Designing a minibinder against a DUF3781 domain-containing protein

The target was a DUF3781 domain-containing protein from Cytophagales, and the sequence used may represent just one domain of it. The binding site was a mostly helical surface on which exposed nonpolar side chains lay among charged ones. An 87-residue minibinder faced it through its first and fourth helices.

Target sequence: MKTIEIIQKEQIRDLKFCKKEVLSDEMAIRRRNFDLMRAQALGNLLKSKVNITFETADEKAYQVNTTVWAVGTEFICLKSDIHIPINSIREVD

Starting binder sequence: SKEEKRRIARKFMIDTVEFLEELVEIAAPELLEEFRKIFEEALKNGVSKKVIEKLKEILKKIKNEEAKDLFEYALESLEEAYELNNQ

Modelled complex:
Amino acid sequence: MKTIEIIQKEQIRDLKFCKKEVLSDEMAIRRRNFDLMRAQALGNLLKSKVNITFETADEKAYQVNTTVWAVGTEFICLKSDIHIPINSIREVD
Amino acid sequence: SKEEKRRIARKFMIDTVEFLEELVEIAAPELLEEFRKIFEEALKNGVSKKVIEKLKEILKKIKNEEAKDLFEYALESLEEAYELNNQ
């Protein structure tokens, strides 16, 4: 439904995020959290990249293909010290 | 290094068992006592093939379909990490 724009992770610095949770289903939120934990582990084990689909404050959707270096309580950390709020993430593939 | 990769895989496997405990607590609390025995073994001795088989037995007993599907998905990821850790 929404058009997803594919960007490079370095472009994330120019984006503005809101604080609202983009997912409404509790199991979807739990799956997202698990997928992030898995992405961090597999990135460290295999250097595998994942596709992260997320929304910005203006409700546009973006996707990056990257490794996940760290998963905090509110943010994930990508390579080059770039962060995405977890509550803005719709899907991790 | 191989030792570092094994450490990462072991941590992921334990973290995954903890995630599964949360699902059991929410969606199948009647299985929680049985699950915690499995978790205790995993903490003491690591996630072995025996632990994985016991988790598969828990999966069969989960009645909540959404929780069952997510449990199965996470268990598949656990099995992948197990194979990486042992190869």
């Amino acid at each position: 439904m929404k058009t997803i724009e594919i960007i490079q992770k370095e472009q994330i610095r120019d984006l503005k995020f809101c604080k609202k949770e983009v997912l409404s289903d509790e199991m979807a939120i739990r799956r997202r959290n698990f997928d992030l934990m898995r992405a961090q582990a597999l990135g460290n084990l295999l250097k595998s990249k994942v596709n992260i689909t997320f929304e910005t404050a203006d409700e546009k959707a973006y996707q990056v293909n990257t490794t996940v270096w760290a998963v905090g309580t509110e943010f994930i950390c990508l390579k080059s010290d770039i962060h995405i709020p977890i509550n803005s993430i719709r899907e991790v593939d | 290094s191989k030792e570092e990769k094994r450490r990462i895989a072991r941590k992921f496997m334990i973290d995954t068992v903890e995630f599964l405990e949360e699902l059991v607590e929410i969606a199948a609390p009647e299985l929680l006592e049985e699950f915690r025995k499995i978790f205790e073994e995993a903490l003491k001795n690591g996630v072995s093939k025996k632990v994985i088989e016991k988790l598969k037995e828990i999966l069969k007993k989960i009645k909540n379909e959404e929780a069952k599907d997510l449990f199965e998905y996470a268990l598949e990821s656990l099995e992948e990490a197990y194979e990486l850790n042992n190869q």

The site ran from target Asp25, in a loop, to the region of Leu45. Met27, Phe34, Met37, Ala41 and Leu45 supplied nonpolar surface, while Arg30, Arg31, Asp35 and Arg38 supplied charge. All structures and effects described here came from computation, with no experimental measurement. In each round, a script edited the best design so far, and the variant was compared with that design.

Round 1. The edit A74L replaced a small alanine in the binder's fourth helix that rested against target Phe34. Predicted binding was reduced, and the starting design was retained. Leu74 still touched Phe34, while elsewhere binder Leu23 gained a contact with target Met27 and binder Glu66 lost one. Leucine is chemically suited to an aromatic neighbour, so the difficulty may have been shape: its branched end may not have fitted without shifting the helices.

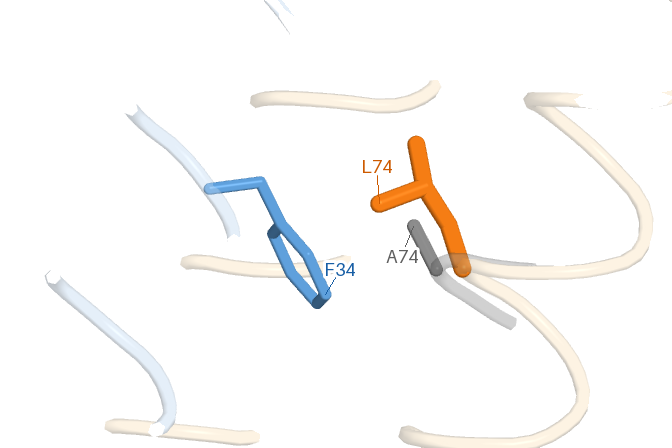
The A74L edit beside target Phe34, with the old side chain in gray, the new one in orange and target residues in blue. The close-ups each come from a single predicted structure, whose polar contacts are dashed; some don't hold up in repeat predictions, and the text doesn't count them.

Round 2. The edit A74M put methionine in place of the same alanine next to target Phe34. Predicted binding was improved, and this variant became the best design so far. Met74 kept the Phe34 contact. In the binder's first helix, Phe19 left target Arg30 and picked up Asn33 and Met37, and Leu23 reached target Met27. Methionine is about as large as leucine but unbranched and more flexible, which probably let it fill the space beside the ring with less strain.

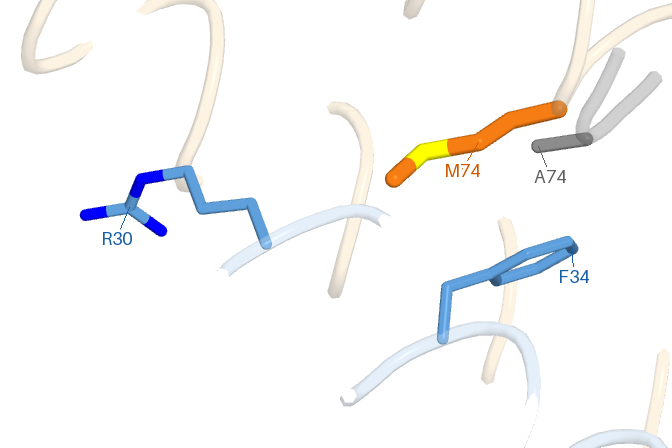
The A74M edit with target Arg30 and Phe34.

Round 3. The edits F19M and E22I were made together in the first helix. Binder Phe19 had lain against target Asn33, Phe34 and Met37, and binder Glu22 had formed a salt bridge with target Arg30. Predicted binding was greatly reduced, and neither edit was kept. Met19 reached the same residues as the phenylalanine, but Ile22 only grazed Arg30, and binder Ile8 gained a contact with target Ala41. Losing the charge pair was a plausible cause, as was losing the broad aromatic face at position 19; the paired edits could not distinguish the two.

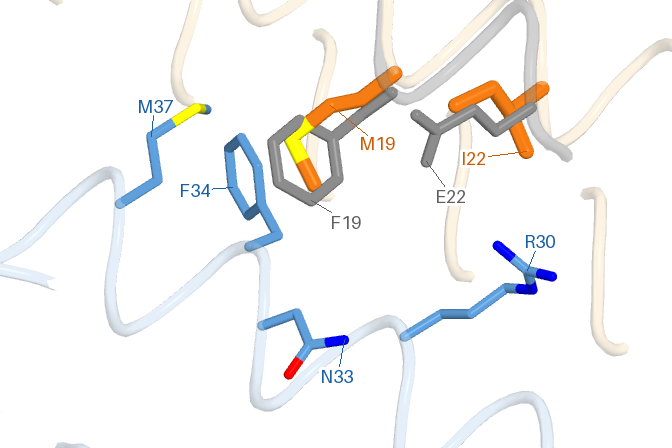
The F19M and E22I edits with target Arg30, Asn33, Phe34 and Met37.

Round 4. The edit E66W replaced a glutamate in the binder's fourth helix that touched target Met27 and sat near the like charge of target Asp25. The result was a large reduction in predicted binding, and Glu66 stayed. The variant could not be placed reliably on the target, so no new contacts could be assigned. Although the edit removed a possible repulsion, the bulky indole ring may have been too large for this end of the interface.

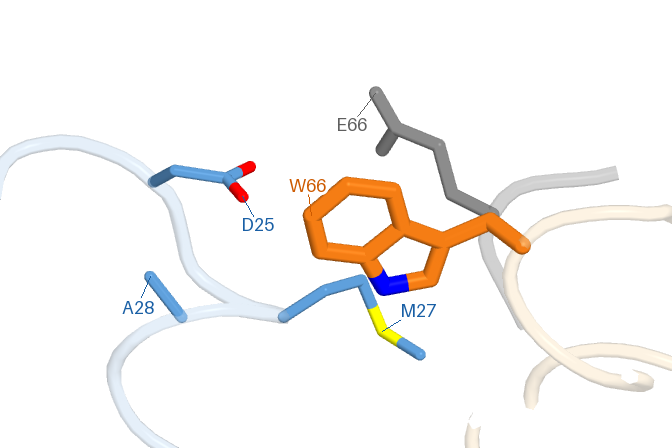
The E66W edit with target Asp25, Met27 and Ala28.

Round 5. At the opposite end of the site, the edit I8W changed a first-helix isoleucine that lay against target Asn44 and Leu45. Predicted binding was sharply reduced, and the edit was discarded. Trp8 touched the same residues, so the contacts alone did not explain the loss. A large, rigid ring may simply have fitted this surface less closely than the compact isoleucine did.

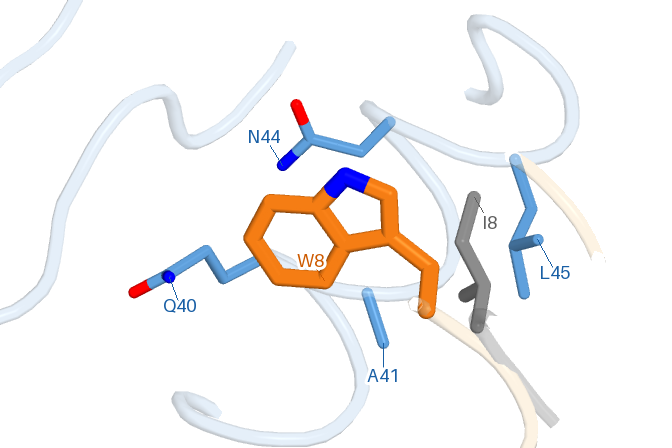
The I8W edit with target Gln40, Ala41, Asn44 and Leu45.

Round 6. The edits Y73E and S77T altered neighbouring turns of the fourth helix. Binder Tyr73 had contacted target Arg31, Phe34 and Asp35, with a hydrogen bond to Asp35, while binder Ser77 had touched Phe34 and hydrogen-bonded to target Arg38. Together the edits greatly reduced predicted binding, and both were dropped. No dependable arrangement of the complex emerged. Glutamate at position 73 would remove an aromatic ring and bring negative charge close to Asp35, a likely penalty, although this round alone could not separate it from the effect of Thr77.

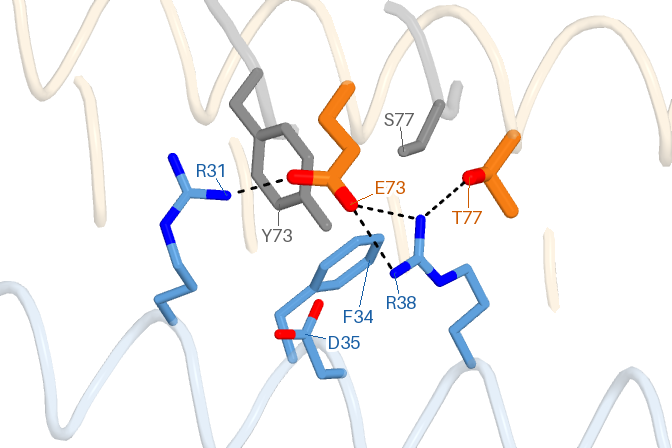
The Y73E and S77T edits with target Arg31, Phe34, Asp35 and Arg38.

Round 7. The edit L23V shortened a leucine in the binder's first helix that had been touching target Met27. Predicted binding was reduced, so the leucine remained. Val23 made no lasting contact with the target, and binder Ile26 came into contact with Met27, evidently without making up the difference. Valine was probably too short to span the gap, and it also favors helices less than leucine does.

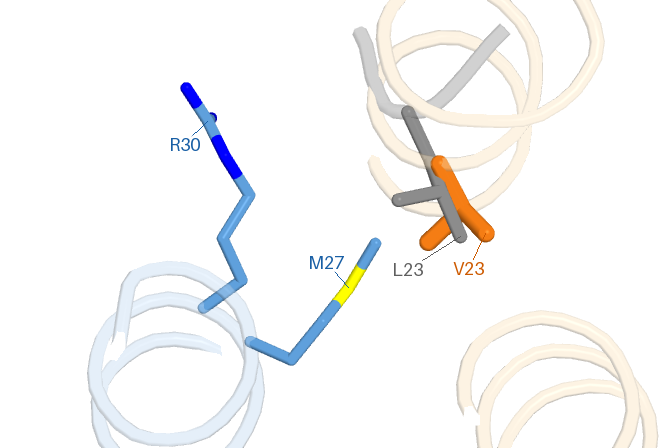
The L23V edit with target Met27 and Arg30.

Round 8. The edit K5E reversed the charge of a lysine near the start of the binder's first helix, where it leaned on target Leu45. Predicted binding was essentially unchanged, and the edit was not carried forward. Glu5 also touched Leu45. Both side chains have a nonpolar stem leading to a charged tip, and the contact probably used the stem, leaving the sign of the charge unimportant.

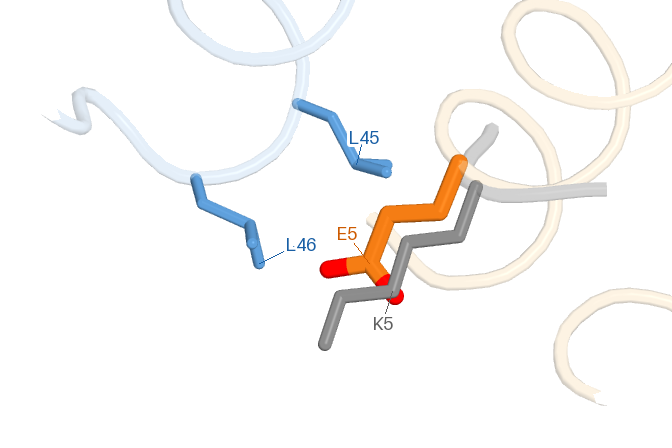
The K5E edit with target Leu45 and Leu46.

Round 9. The edit N64D introduced a negative charge in a binder loop, at an asparagine that had no persistent contact with the target. This improved predicted binding, and Asp64 joined Met74 in the best design so far. The aspartate did not engage the target either, and the only contact change was that binder Ile26 parted from target Arg30. The contacts therefore offered no explanation. Aspartate often stabilizes the start of a helix, so an indirect effect on the nearby fourth helix was possible but unproven.

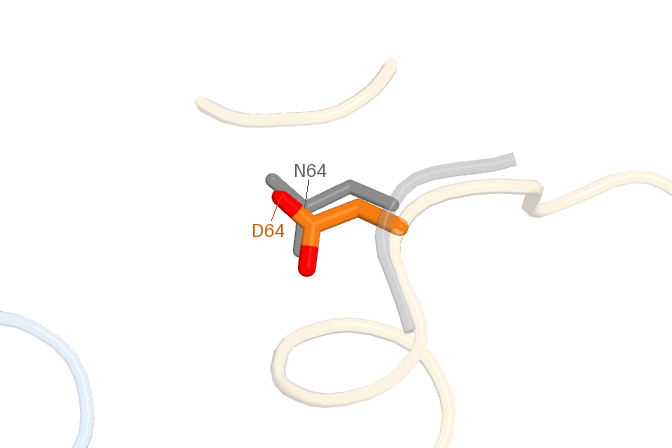
The N64D edit, with no target residue near enough to be drawn.

Round 10. The edit S77T was now made alone, adding a methyl group to the binder serine that touched target Phe34 and hydrogen-bonded to target Arg38. Predicted binding remained about the same, and Ser77 was retained. Thr77 still met Phe34 but lacked the hydrogen bond. Binder Ile26 regained target Arg30, while binder Phe12 lost Phe34. The hydrogen bond thus appeared dispensable, and the tolerance of threonine here pointed to Y73E as the likelier cause of the loss in round 6.

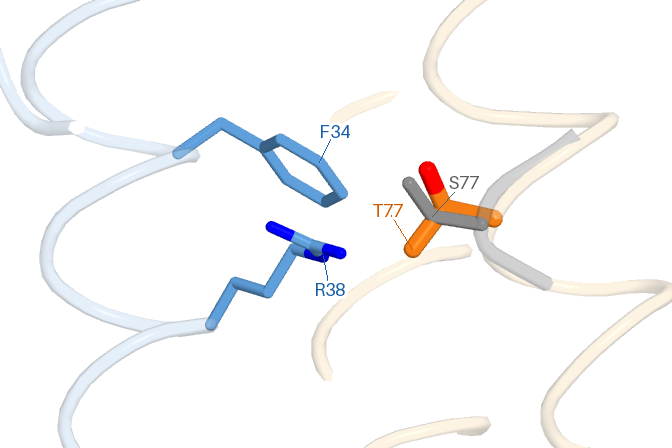
The S77T edit with target Phe34 and Arg38.

Round 11. The edits T16D and Y73I changed both of the binder's contacting helices. Thr16 had touched target Phe34, and Tyr73 had lain against target Arg31, Phe34 and Asp35 while hydrogen-bonding to Asp35. Predicted binding was severely reduced, and the pair was set aside. The variant's position on the target was too uncertain for contacts to be read. Aspartate would put a charge against a nonpolar ring, and isoleucine would lack both the reach and the hydroxyl group of tyrosine. Either edit, or both, could have been responsible.

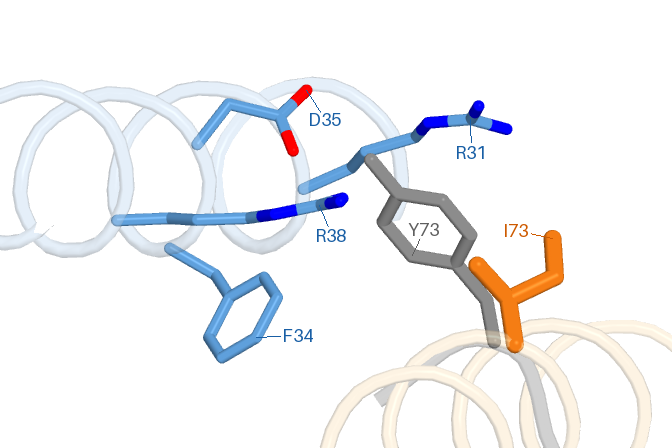
The Y73I edit, laid onto the earlier design's pose, with target Arg31, Phe34, Asp35 and Arg38.

Round 12. The edits A9L and T16I placed larger nonpolar side chains along the first helix. By this stage binder Ala9 had no consistent contact with the target, while Thr16 still touched target Phe34. Predicted binding was improved, and both edits were carried into the best design so far. Leu9 reached target Leu45, and Ile16 lay against Phe34. Binder Ile26 recovered its contact with target Arg30, and binder Phe12 lost its contact with Phe34. Leucine probably closed a gap, while isoleucine kept the branched shape of threonine without its polar hydroxyl group. Neither edit was tested alone, so the gain belonged to the pair.

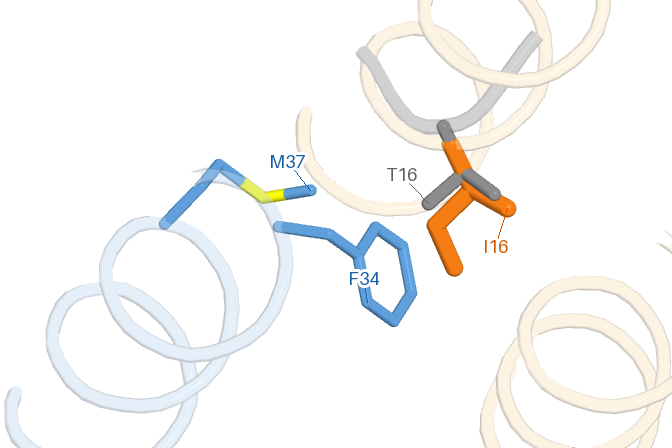
The T16I edit with target Phe34 and Met37.

Round 13. The edit K5R exchanged one positive side chain for another at the binder position beside target Leu45. Predicted binding was little changed, and Lys5 was kept. Arg5 preserved the Leu45 contact. Lysine, glutamate and arginine had now performed similarly, supporting the idea that the target met the stem of this side chain and was indifferent to its tip.

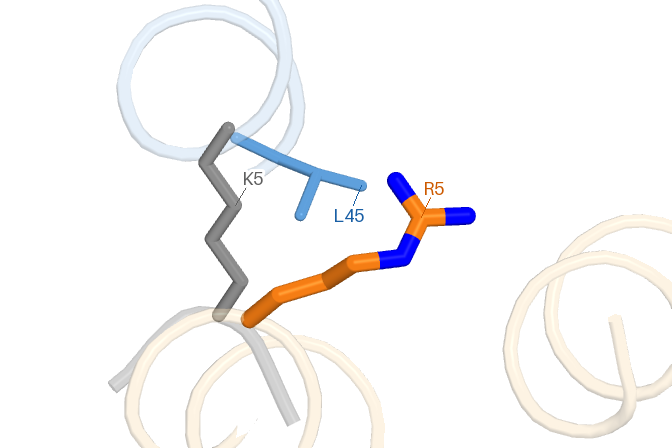
The K5R edit with target Leu45.

Round 14. The edits Y73E and M74F changed adjacent residues in the fourth helix. Binder Tyr73 had contacted target Arg31, Phe34 and Asp35, and by now hydrogen-bonded to both Asp35 and Arg38; binder Met74 had rested against Phe34. A large reduction in predicted binding followed, and neither edit was adopted. The modelling gave no trustworthy binding position. Every variant lacking Tyr73 had now fared badly, although each carried a second edit. A rigid phenylalanine might also have crowded the space that suited methionine better than leucine.

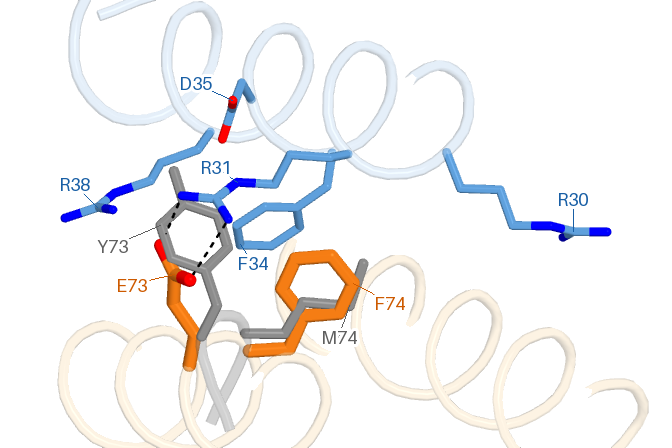
The Y73E and M74F edits with target Arg30, Arg31, Phe34, Asp35 and Arg38.

Round 15. The edit I16K substituted lysine for the binder isoleucine that lay against target Phe34. Predicted binding was greatly reduced, and Ile16 stayed. The variant did not settle into a credible complex. Lysine would bring a charge into a nonpolar contact, and a positive one in the vicinity of target Arg38. Considered with the threonine, isoleucine and aspartate variants, this single edit suggested that position 16 needed a compact, uncharged side chain.

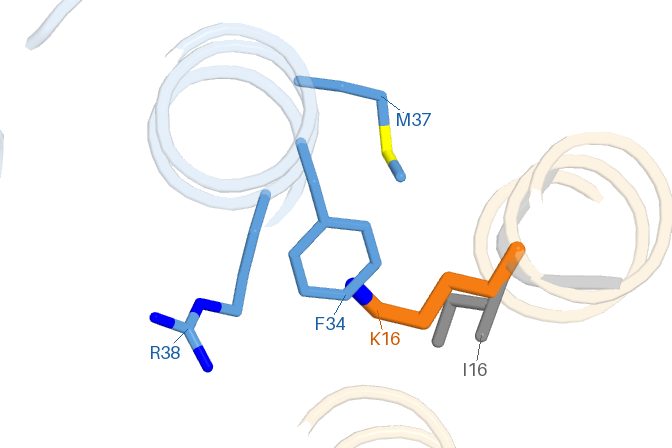
The I16K edit, laid onto the earlier design's pose, with target Phe34, Met37 and Arg38.

Round 16. The edit A67G removed the methyl group of an alanine in the binder's fourth helix that only brushed target Met27. Predicted binding was effectively unchanged, and the alanine was retained. Gly67 made similarly marginal contact with Met27, suggesting that the methyl group had contributed little to the interface.

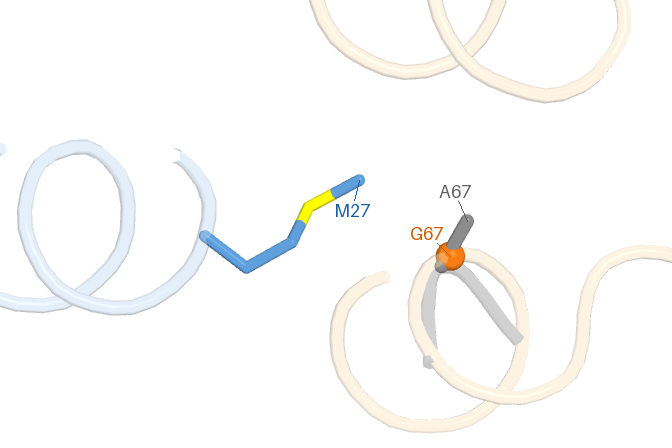
The A67G edit with target Met27.

The best design overall was the one from round 12, which carried A9L, T16I, N64D and A74M. Its predicted binding was greatly improved over that of the starting design, and its interface was modelled with confidence.

Final binder sequence: SKEEKRRILRKFMIDIVEFLEELVEIAAPELLEEFRKIFEEALKNGVSKKVIEKLKEILKKIKDEEAKDLFEYMLESLEEAYELNNQ

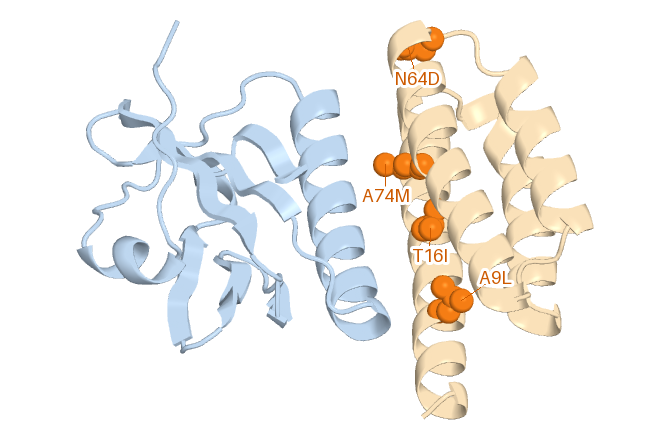
The whole final complex, with the target in pale blue, the binder in pale orange and the side chains that differ from the start as orange spheres.

The predictions favored a binder that surrounded target Phe34 with well-fitted, uncharged side chains: a compact isoleucine at binder position 16, a flexible methionine at 74, and aromatic rings at 19 and 73. Tyr73 also offered hydrogen bonds to target Asp35 and Arg38, and binder Glu22 paired with target Arg30, although the evidence for Phe19, Glu22 and Tyr73 came only from paired edits. Binder Phe12, never varied, covered target Met37, Arg38 and Ala41. At the ends of the site, the favored side chains were aliphatic and of moderate size, with binder Ile8 and Leu9 against target Leu45 and binder Leu23 reaching target Met27. Aspartate was preferred to asparagine at loop position 64 for reasons that remained unclear, while positions 5, 67 and 77 tolerated the substitutions tried. The changes to avoid, on these predictions, were charge at position 16, replacement of Tyr73, joint loss of Phe19 and Glu22, leucine at 74, a shorter side chain at 23, and tryptophan at 8 or 66.